# Designing a minibinder against PilT

The target is the twitching motility protein PilT from Salinisphaera.

Target sequence: MIIVDTNVIVAGLITHNPAAPTARLLDAVVSGQVRPLLSAALLDEYRAALLRPKIRKLHGLGEAQIDELLARIVHHAMWREPAASGSSAPDKGDNHLWDMLYAEPAATLVTGDLRLLDTPPFEARVVRVQDYDPDPH

Starting binder sequence: MERRREFLRFFKNLKEEAEFLKELIPEISSEIPISKDSDNKKGFDYLLKILEEALRKVLFKIAKR

Modelled complex:
């Protein structure tokens, strides 16, 4: 089980390198090869980030294409709405990620945010994209 | 993978975008009765709200022209 942070989704969509770890993970999530945990808070964050004008210039997609992409991710996702955990992330906007990890201890958060990687609470599993292996054993 | 780009369509105008959303919404709605997991039904319901709002915005832009 994984949680894919927004910065990974953004990087995977904007990269020109299909072999990049972020691109490979995004493709696996869209195809259903990997089934992520997802919540309303995380989906809203994906949509908001992907529709920022600076980011739109990089991927060239409109709202309908982004909504189609998100629909494919939701189709394969495991939906969770965790209760507040009481843990505070370095950025308050990321508290929902800690809430999810607290509710799903078997889950791993995949992120490019060094602050999340450096200070996970309650021994939560937080890894970089290149350290995540999408192939199950 | 190439499939995400193959499935993402570029629309020539707002009318084509609206027609795509009108087709996508019932496809997502059809997933709800198939799902046995009540949490996943919540996810599809939330997505429908997003898509319905997106459709309303496109239709409003068309009406302003």

All structures and binding outcomes here are computed predictions, not measurements.

## Step 1: L8N, F10Y and K57N

Together, L8N, F10Y and K57N are predicted to bind more loosely than the incumbent, our starting design. In the binder's N-terminal loop, L8 lies against target L61, Q65, E68 and L69, and F10 also touches L61. K57, in binder helix 2, only grazes target E63. The variant has no reliable pose, so its contacts are unknown. Polar asparagine may suit the leucine patch poorly, but the three effects cannot be separated.

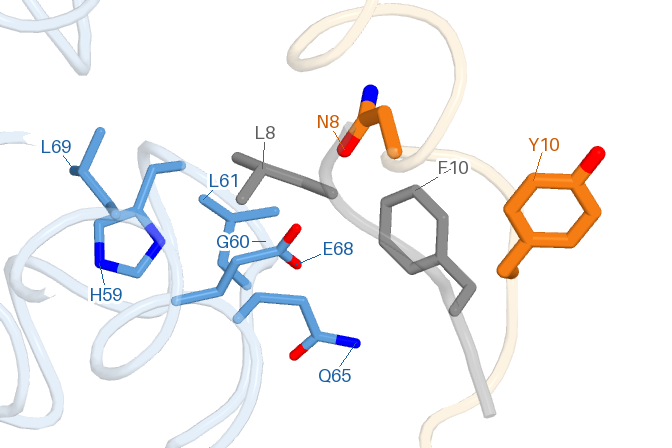
F10Y and L8N overlaid on the earlier pose near target L61, Q65, E68 and L69, with old side chains gray, new ones orange and target residues blue. Each close-up shows one of several predicted models, with close polar atoms joined by dashes; the text counts only contacts that most of the models share.

## Step 2: E17A, K42Q and L47G

E17A with K42Q and L47G: a worse predicted binder. Binder E17, in helix 1, rests on target A64. In helix 2, K42 brushes target W79 and L47 covers target A71 and V74. The model cannot place the variant with confidence. Glycine removes a hydrophobic contact and tends to weaken helices, making it a plausible but unproven cause.

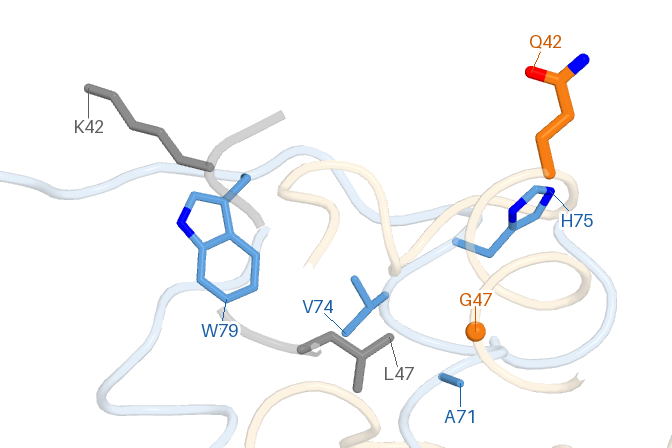
L47G and K42Q overlaid on the earlier pose, with target A71, V74, H75 and W79.

## Step 3: N40I

Against the target, the N40I variant is expected to perform worse than the incumbent. Binder N40, in helix 2, hydrogen bonds to the backbone of target W79. Isoleucine's side chain cannot make that bond, which may explain why no dependable pose emerges.

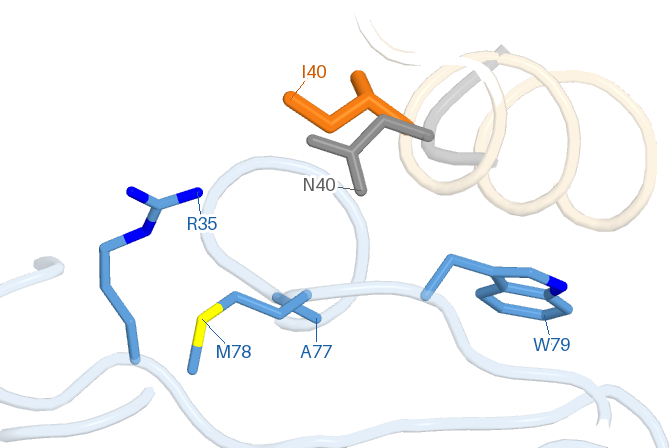
N40I overlaid on the earlier pose, with target R35, A77, M78 and W79.

## Step 4: F20K

The prediction flags F20K as probably looser than the incumbent. The ring of binder F20, in helix 1, lies on target A64 and E68, whereas the lysine variant's placement is uncertain. Lysine could in principle pair with E68, but a flexible, charged chain seems a poor substitute for a broad nonpolar face.

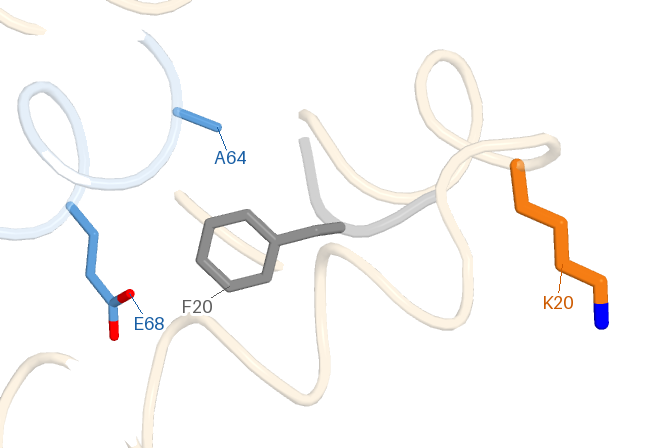
F20K overlaid on the earlier pose, with target A64 and E68.

## Step 5: F20E

F20E: a worse binder in the model. The same ring leaves target A64 and E68, again without a trustworthy new pose. Since both charges fare poorly at binder position 20, lost packing is a more economical explanation than repulsion from E68 alone.

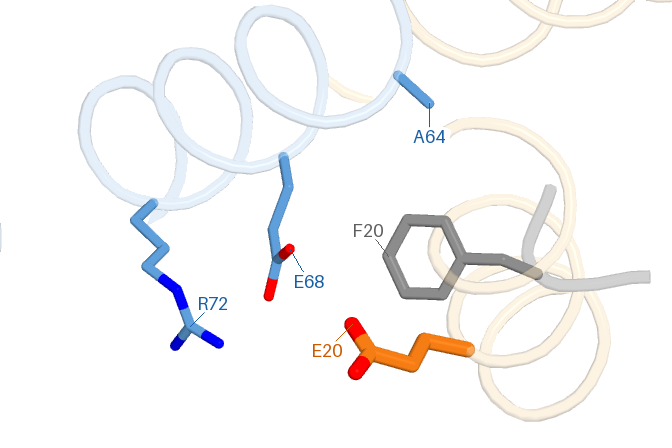
F20E overlaid on the earlier pose, with target A64, E68 and R72.

## Step 6: G43F

The G43F variant is computed to bind less well than the incumbent. Binder G43, in helix 2, makes only glancing contact with target V74 and W79, and the variant finds no convincing fit. A light contact need not mean spare room: glycine may let the helix approach more closely than a ring allows.

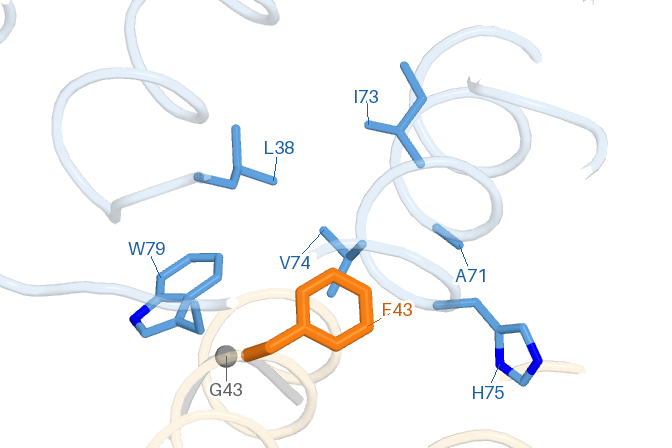
G43F overlaid on the earlier pose, with target A71, V74, H75 and W79.

## Step 7: R9N

R9N probably binds more loosely than the incumbent, according to the model. Binder loop residue R9 hydrogen bonds to target Q65 through its backbone, which asparagine could also do. Yet the variant's pose is unresolved, and the contacts do not explain why.

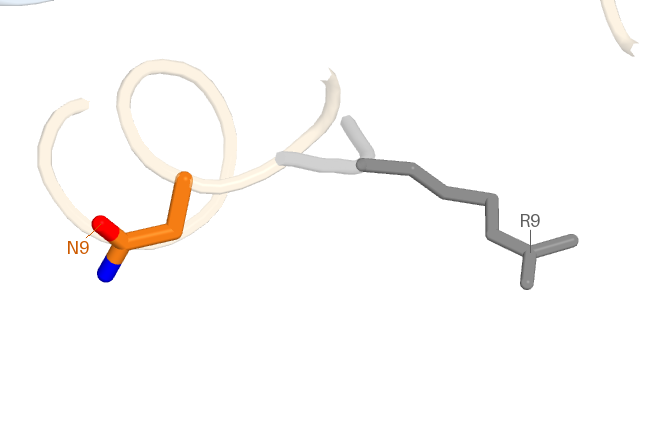
R9N overlaid on the earlier pose, with no target residue close enough to draw.

## Step 8: R9E

R9E: weaker predicted binding. No reliable pose shows whether the binder's backbone bond to target Q65 survives. Glutamate might be repelled by target E68, but that cannot account for neutral asparagine also faring worse here.

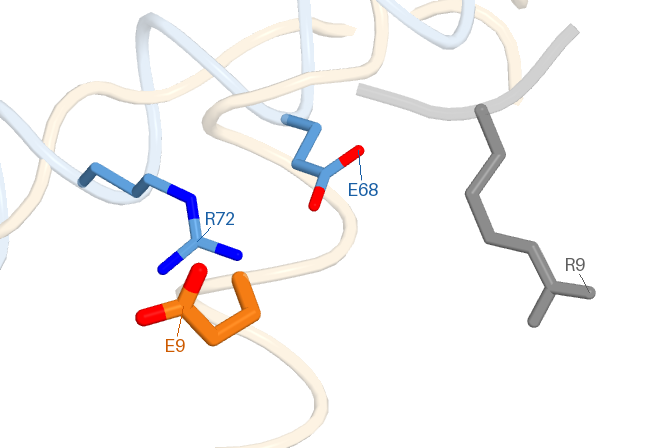
R9E overlaid on the earlier pose, with target E68 and R72.

## Step 9: A54L

Against PilT, the A54L variant is predicted to fall below the incumbent. Binder A54, in helix 2, sits just within reach of target R47 and D67. The leucine variant cannot be positioned with confidence, perhaps because a larger hydrophobic group crowds these charged residues.

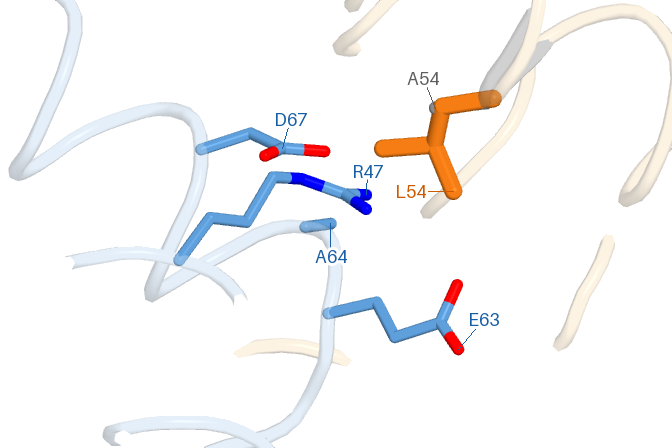
A54L overlaid on the earlier pose, with target R47, E63, A64 and D67.

## Step 10: F11Y, E17V and E31Y

The model marks F11Y, E17V and E31Y together as probably looser than the incumbent. Binder loop residue F11 contacts target A64 and Q65, while in helix 1, E17 meets target A64 and E31 meets target H75. Three contacts change at once and no clear pose results, so we cannot assign the loss to any one.

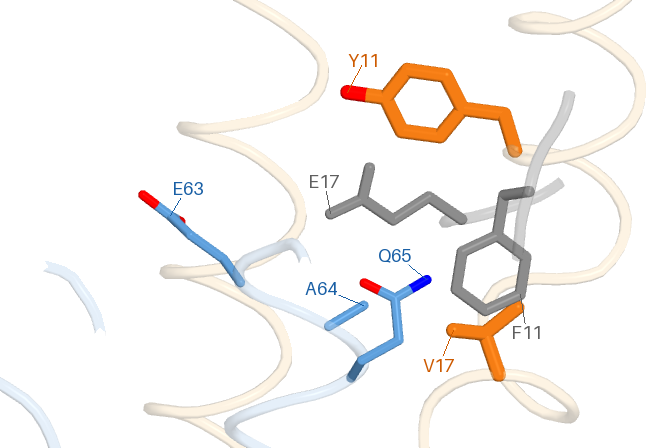
F11Y and E17V overlaid on the earlier pose, with target E63, A64 and Q65.

## Step 11: F7Y

F7Y: a better predicted binder, which becomes the incumbent. In the binder's N-terminal loop, F7 touches only target R72. Tyrosine keeps that contact, reaches target V30 and L69, and forms a backbone hydrogen bond to R72. Elsewhere, binder L8 loses target Q65 and binder F10 loses target L61.

Tyrosine retains the ring while adding a polar tip, a sensible match for a mixed nonpolar and charged surface. The shifted contacts suggest that the loop settles differently, so the benefit may extend beyond the hydroxyl itself.

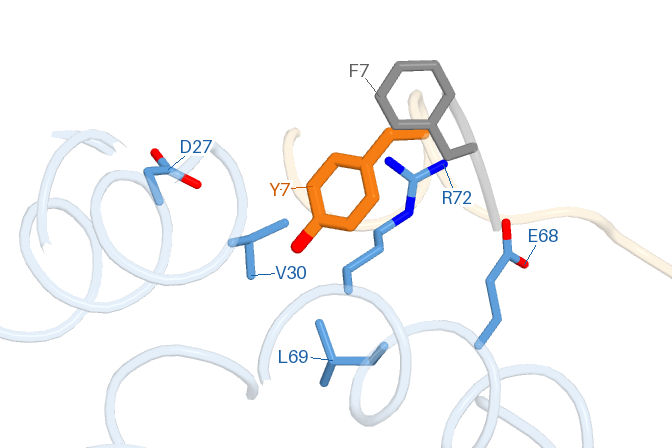
F7Y with target D27, V30, E68, L69 and R72.

## Step 12: D37E

The D37E variant is expected to perform far worse than the incumbent, which now carries F7Y. Binder loop residue D37 only skims target R80. Glutamate keeps the charge and adds one methylene, yet no credible pose remains. So slight a contact does not explain so large a loss.

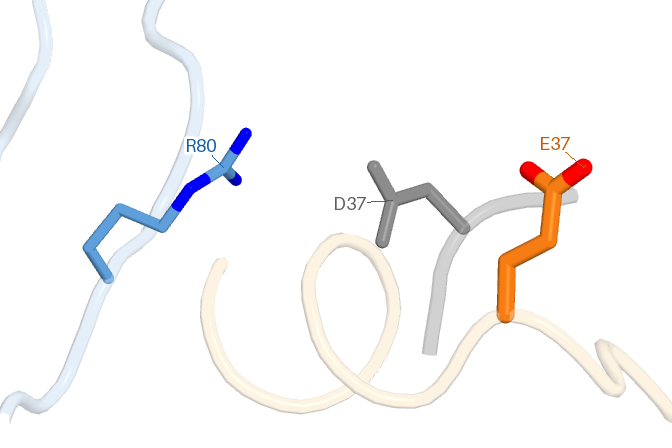
D37E with target R80.

## Step 13: L24N

L24N is flagged as probably much looser than the incumbent in the prediction. Binder L24, in helix 1, has marginal contact with target A71, and the variant's position is uncertain. The leucine may chiefly support the binder's own fold, a role ill suited to polar asparagine.

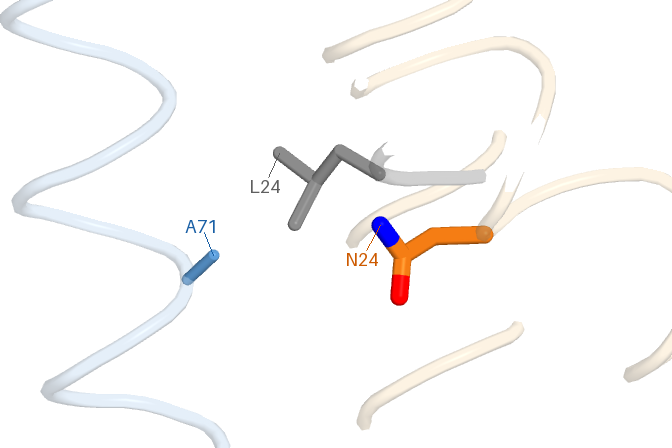
L24N overlaid on the earlier pose, with target A71.

## Step 14: Y46N

Y46N: a much worse binder in the model. Binder Y46, in helix 2, spreads over target A40, L43, D44 and W79 and hydrogen bonds to D44. The variant has no dependable pose. Asparagine can form hydrogen bonds, but probably lacks the reach and surface area to serve this site.

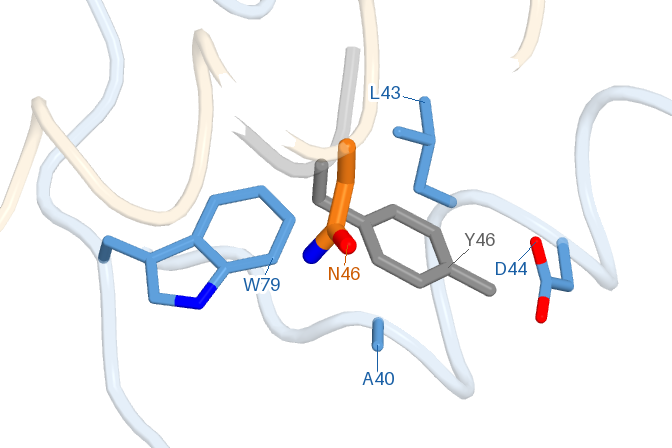
Y46N with target A40, L43, D44 and W79.

## Step 15: F44P

Against the target, the F44P variant is computed to fare far worse than the incumbent. Binder F44, in helix 2, covers target V74 and H75. Proline removes the aromatic ring and lacks the backbone NH that a helix uses. Either change could explain why the model cannot settle on a pose.

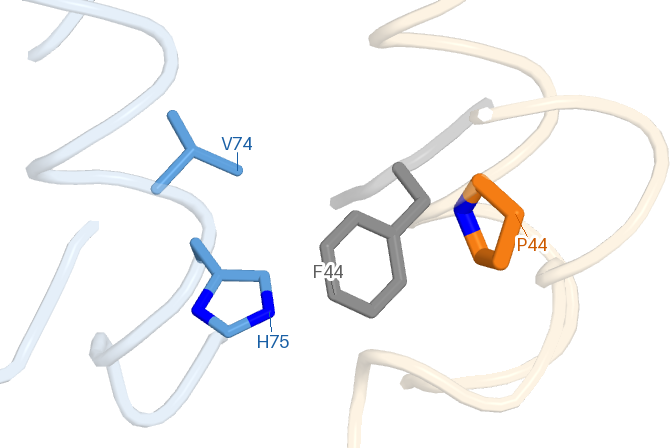
F44P overlaid on the earlier pose, with target V74 and H75.

## Step 16: R9S

R9S is predicted to bind more tightly than the incumbent and is carried forward alongside F7Y. In the F7Y design, the backbone of binder R9 hydrogen bonds to target Q65 and E68. Serine preserves both bonds and adds a side-chain bond to E68.

Its short hydroxyl may be well placed to reach a carboxylate already held by the backbone. Asparagine and glutamate suggest that polarity alone is insufficient, although both were tried before F7Y, so the comparison is imperfect.

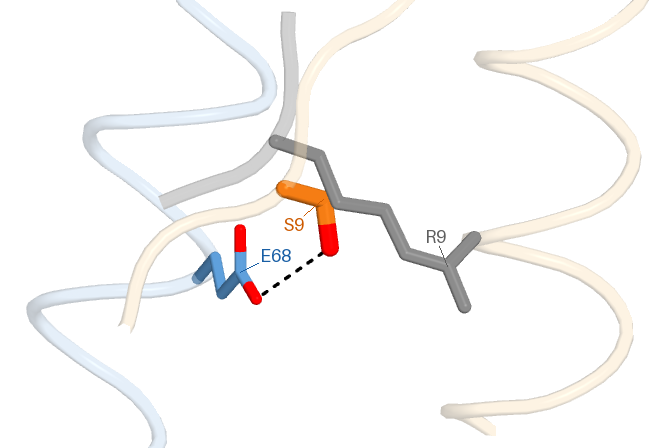
R9S with target E68.

## Step 17: R5E, F11L and Y46F

R5E with F11L and Y46F: far weaker predicted binding. In the incumbent, binder loop residue R5 hydrogen bonds to the backbones of target L13 and H59 and lies against target H59 and L61. Binder F11 contacts target A64 and Q65, and binder Y46 fills its site beside target D44.

The substitutions reverse a charge, remove a ring and delete the hydroxyl that can bond to D44. Each could matter, but none is isolated and the variant has no reliable pose.

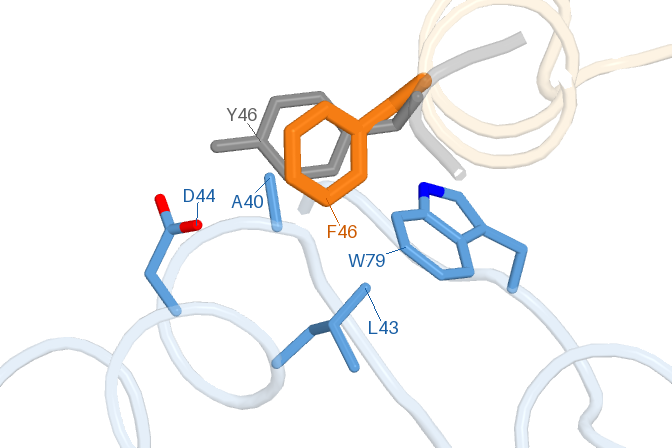
Y46F with target A40, L43, D44 and W79.

## Step 18: E2P, R3F and E31L

The variant with E2P, R3F and E31L is expected to outperform the incumbent, and all three are kept. Binder loop residues E2 and R3 have no lasting target contacts, whereas P2 rests on target H59 and F3 on target H16 and P18. In binder helix 1, L31 packs against target H75, replacing the hydrogen bond from E31.

Binder R5 also gives up its bond to the target H59 backbone, gaining one to the target G12 backbone and a salt bridge with target D27. Binder Y7 now hydrogen bonds to D27 too. Rings plausibly suit these histidine and proline surfaces, and proline may stiffen the loop, but the credit belongs to the set.

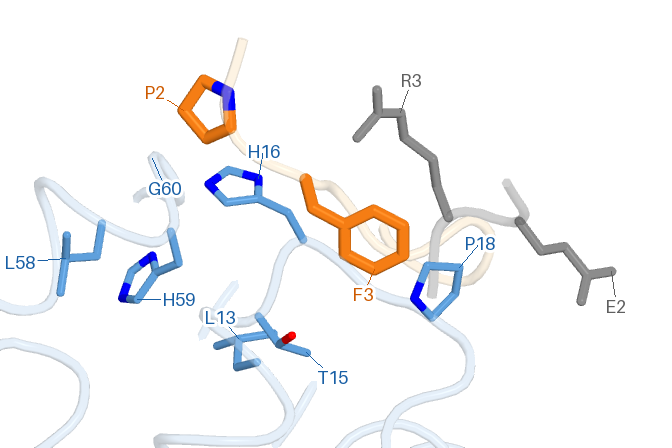
R3F and E2P, with the old binder overlaid on the new pose, near target H16, P18 and H59.

## Step 19: S29E

S29E is probably indistinguishable from the incumbent in predicted binding, and it is not kept. Neither serine nor glutamate at this position in binder helix 1 makes steady contact with the target, which is consistent with the added charge mattering little.

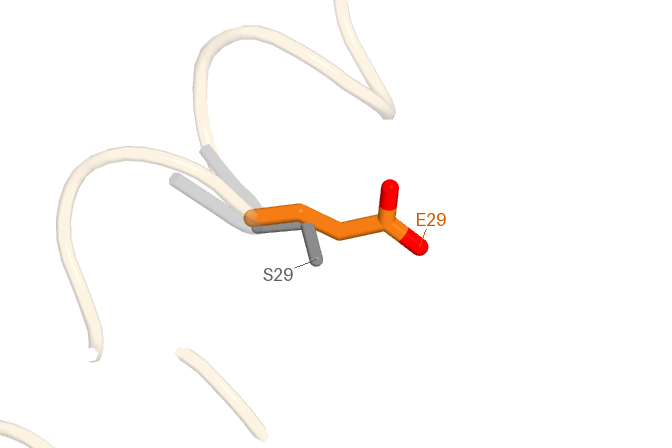
S29E, with no target residue close enough to draw.

## What the target wants

The best design is that of step 18, carrying E2P, R3F, F7Y, R9S and E31L. Its predicted binding is far better than the starting design's, and its interface is modelled with confidence.

Final binder sequence: MPFRREYLSFFKNLKEEAEFLKELIPEISSLIPISKDSDNKKGFDYLLKILEEALRKVLFKIAKR

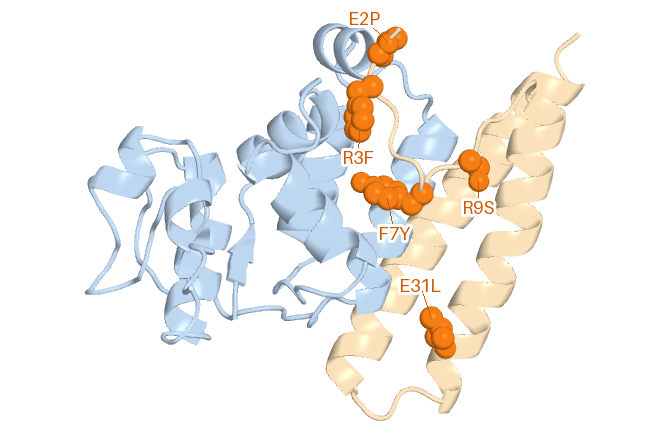
The whole final complex, with the target pale blue, the binder pale orange and side chains that differ from the start as orange spheres.

In the binder's N-terminal loop, the predictions favor rings and well-placed hydrogen bond donors. The best-supported choices, each tested alone, are tyrosine at 7, against target V30, R72 and D27, and serine at 9, bonding to target E68. Binder P2 and F3 cover target H59, H16 and P18, and are favored as a group with L31 on target H75. Binder R5 supplies a positive charge for target D27, while L8 and F11 cover the stretch from target L61 to L69.

Along the binder's helices, the predictions favor large hydrophobic side chains where packing is established: F20 on target E68, F44 on target V74 and H75, and Y46 between target A40, L43, D44 and W79. Binder L47 and I50 extend this surface, though neither was tested alone. Binder N40 provides a polar group for the target W79 backbone, and binder K57 pairs with target E63.

The predictions argue against charge at binder position 20, asparagine or glutamate at 9, isoleucine at 40, proline at 44, asparagine at 46, and added bulk at 43 or 54. They also favor keeping binder L24 and D37, where little contact with the target does not mean freedom to substitute.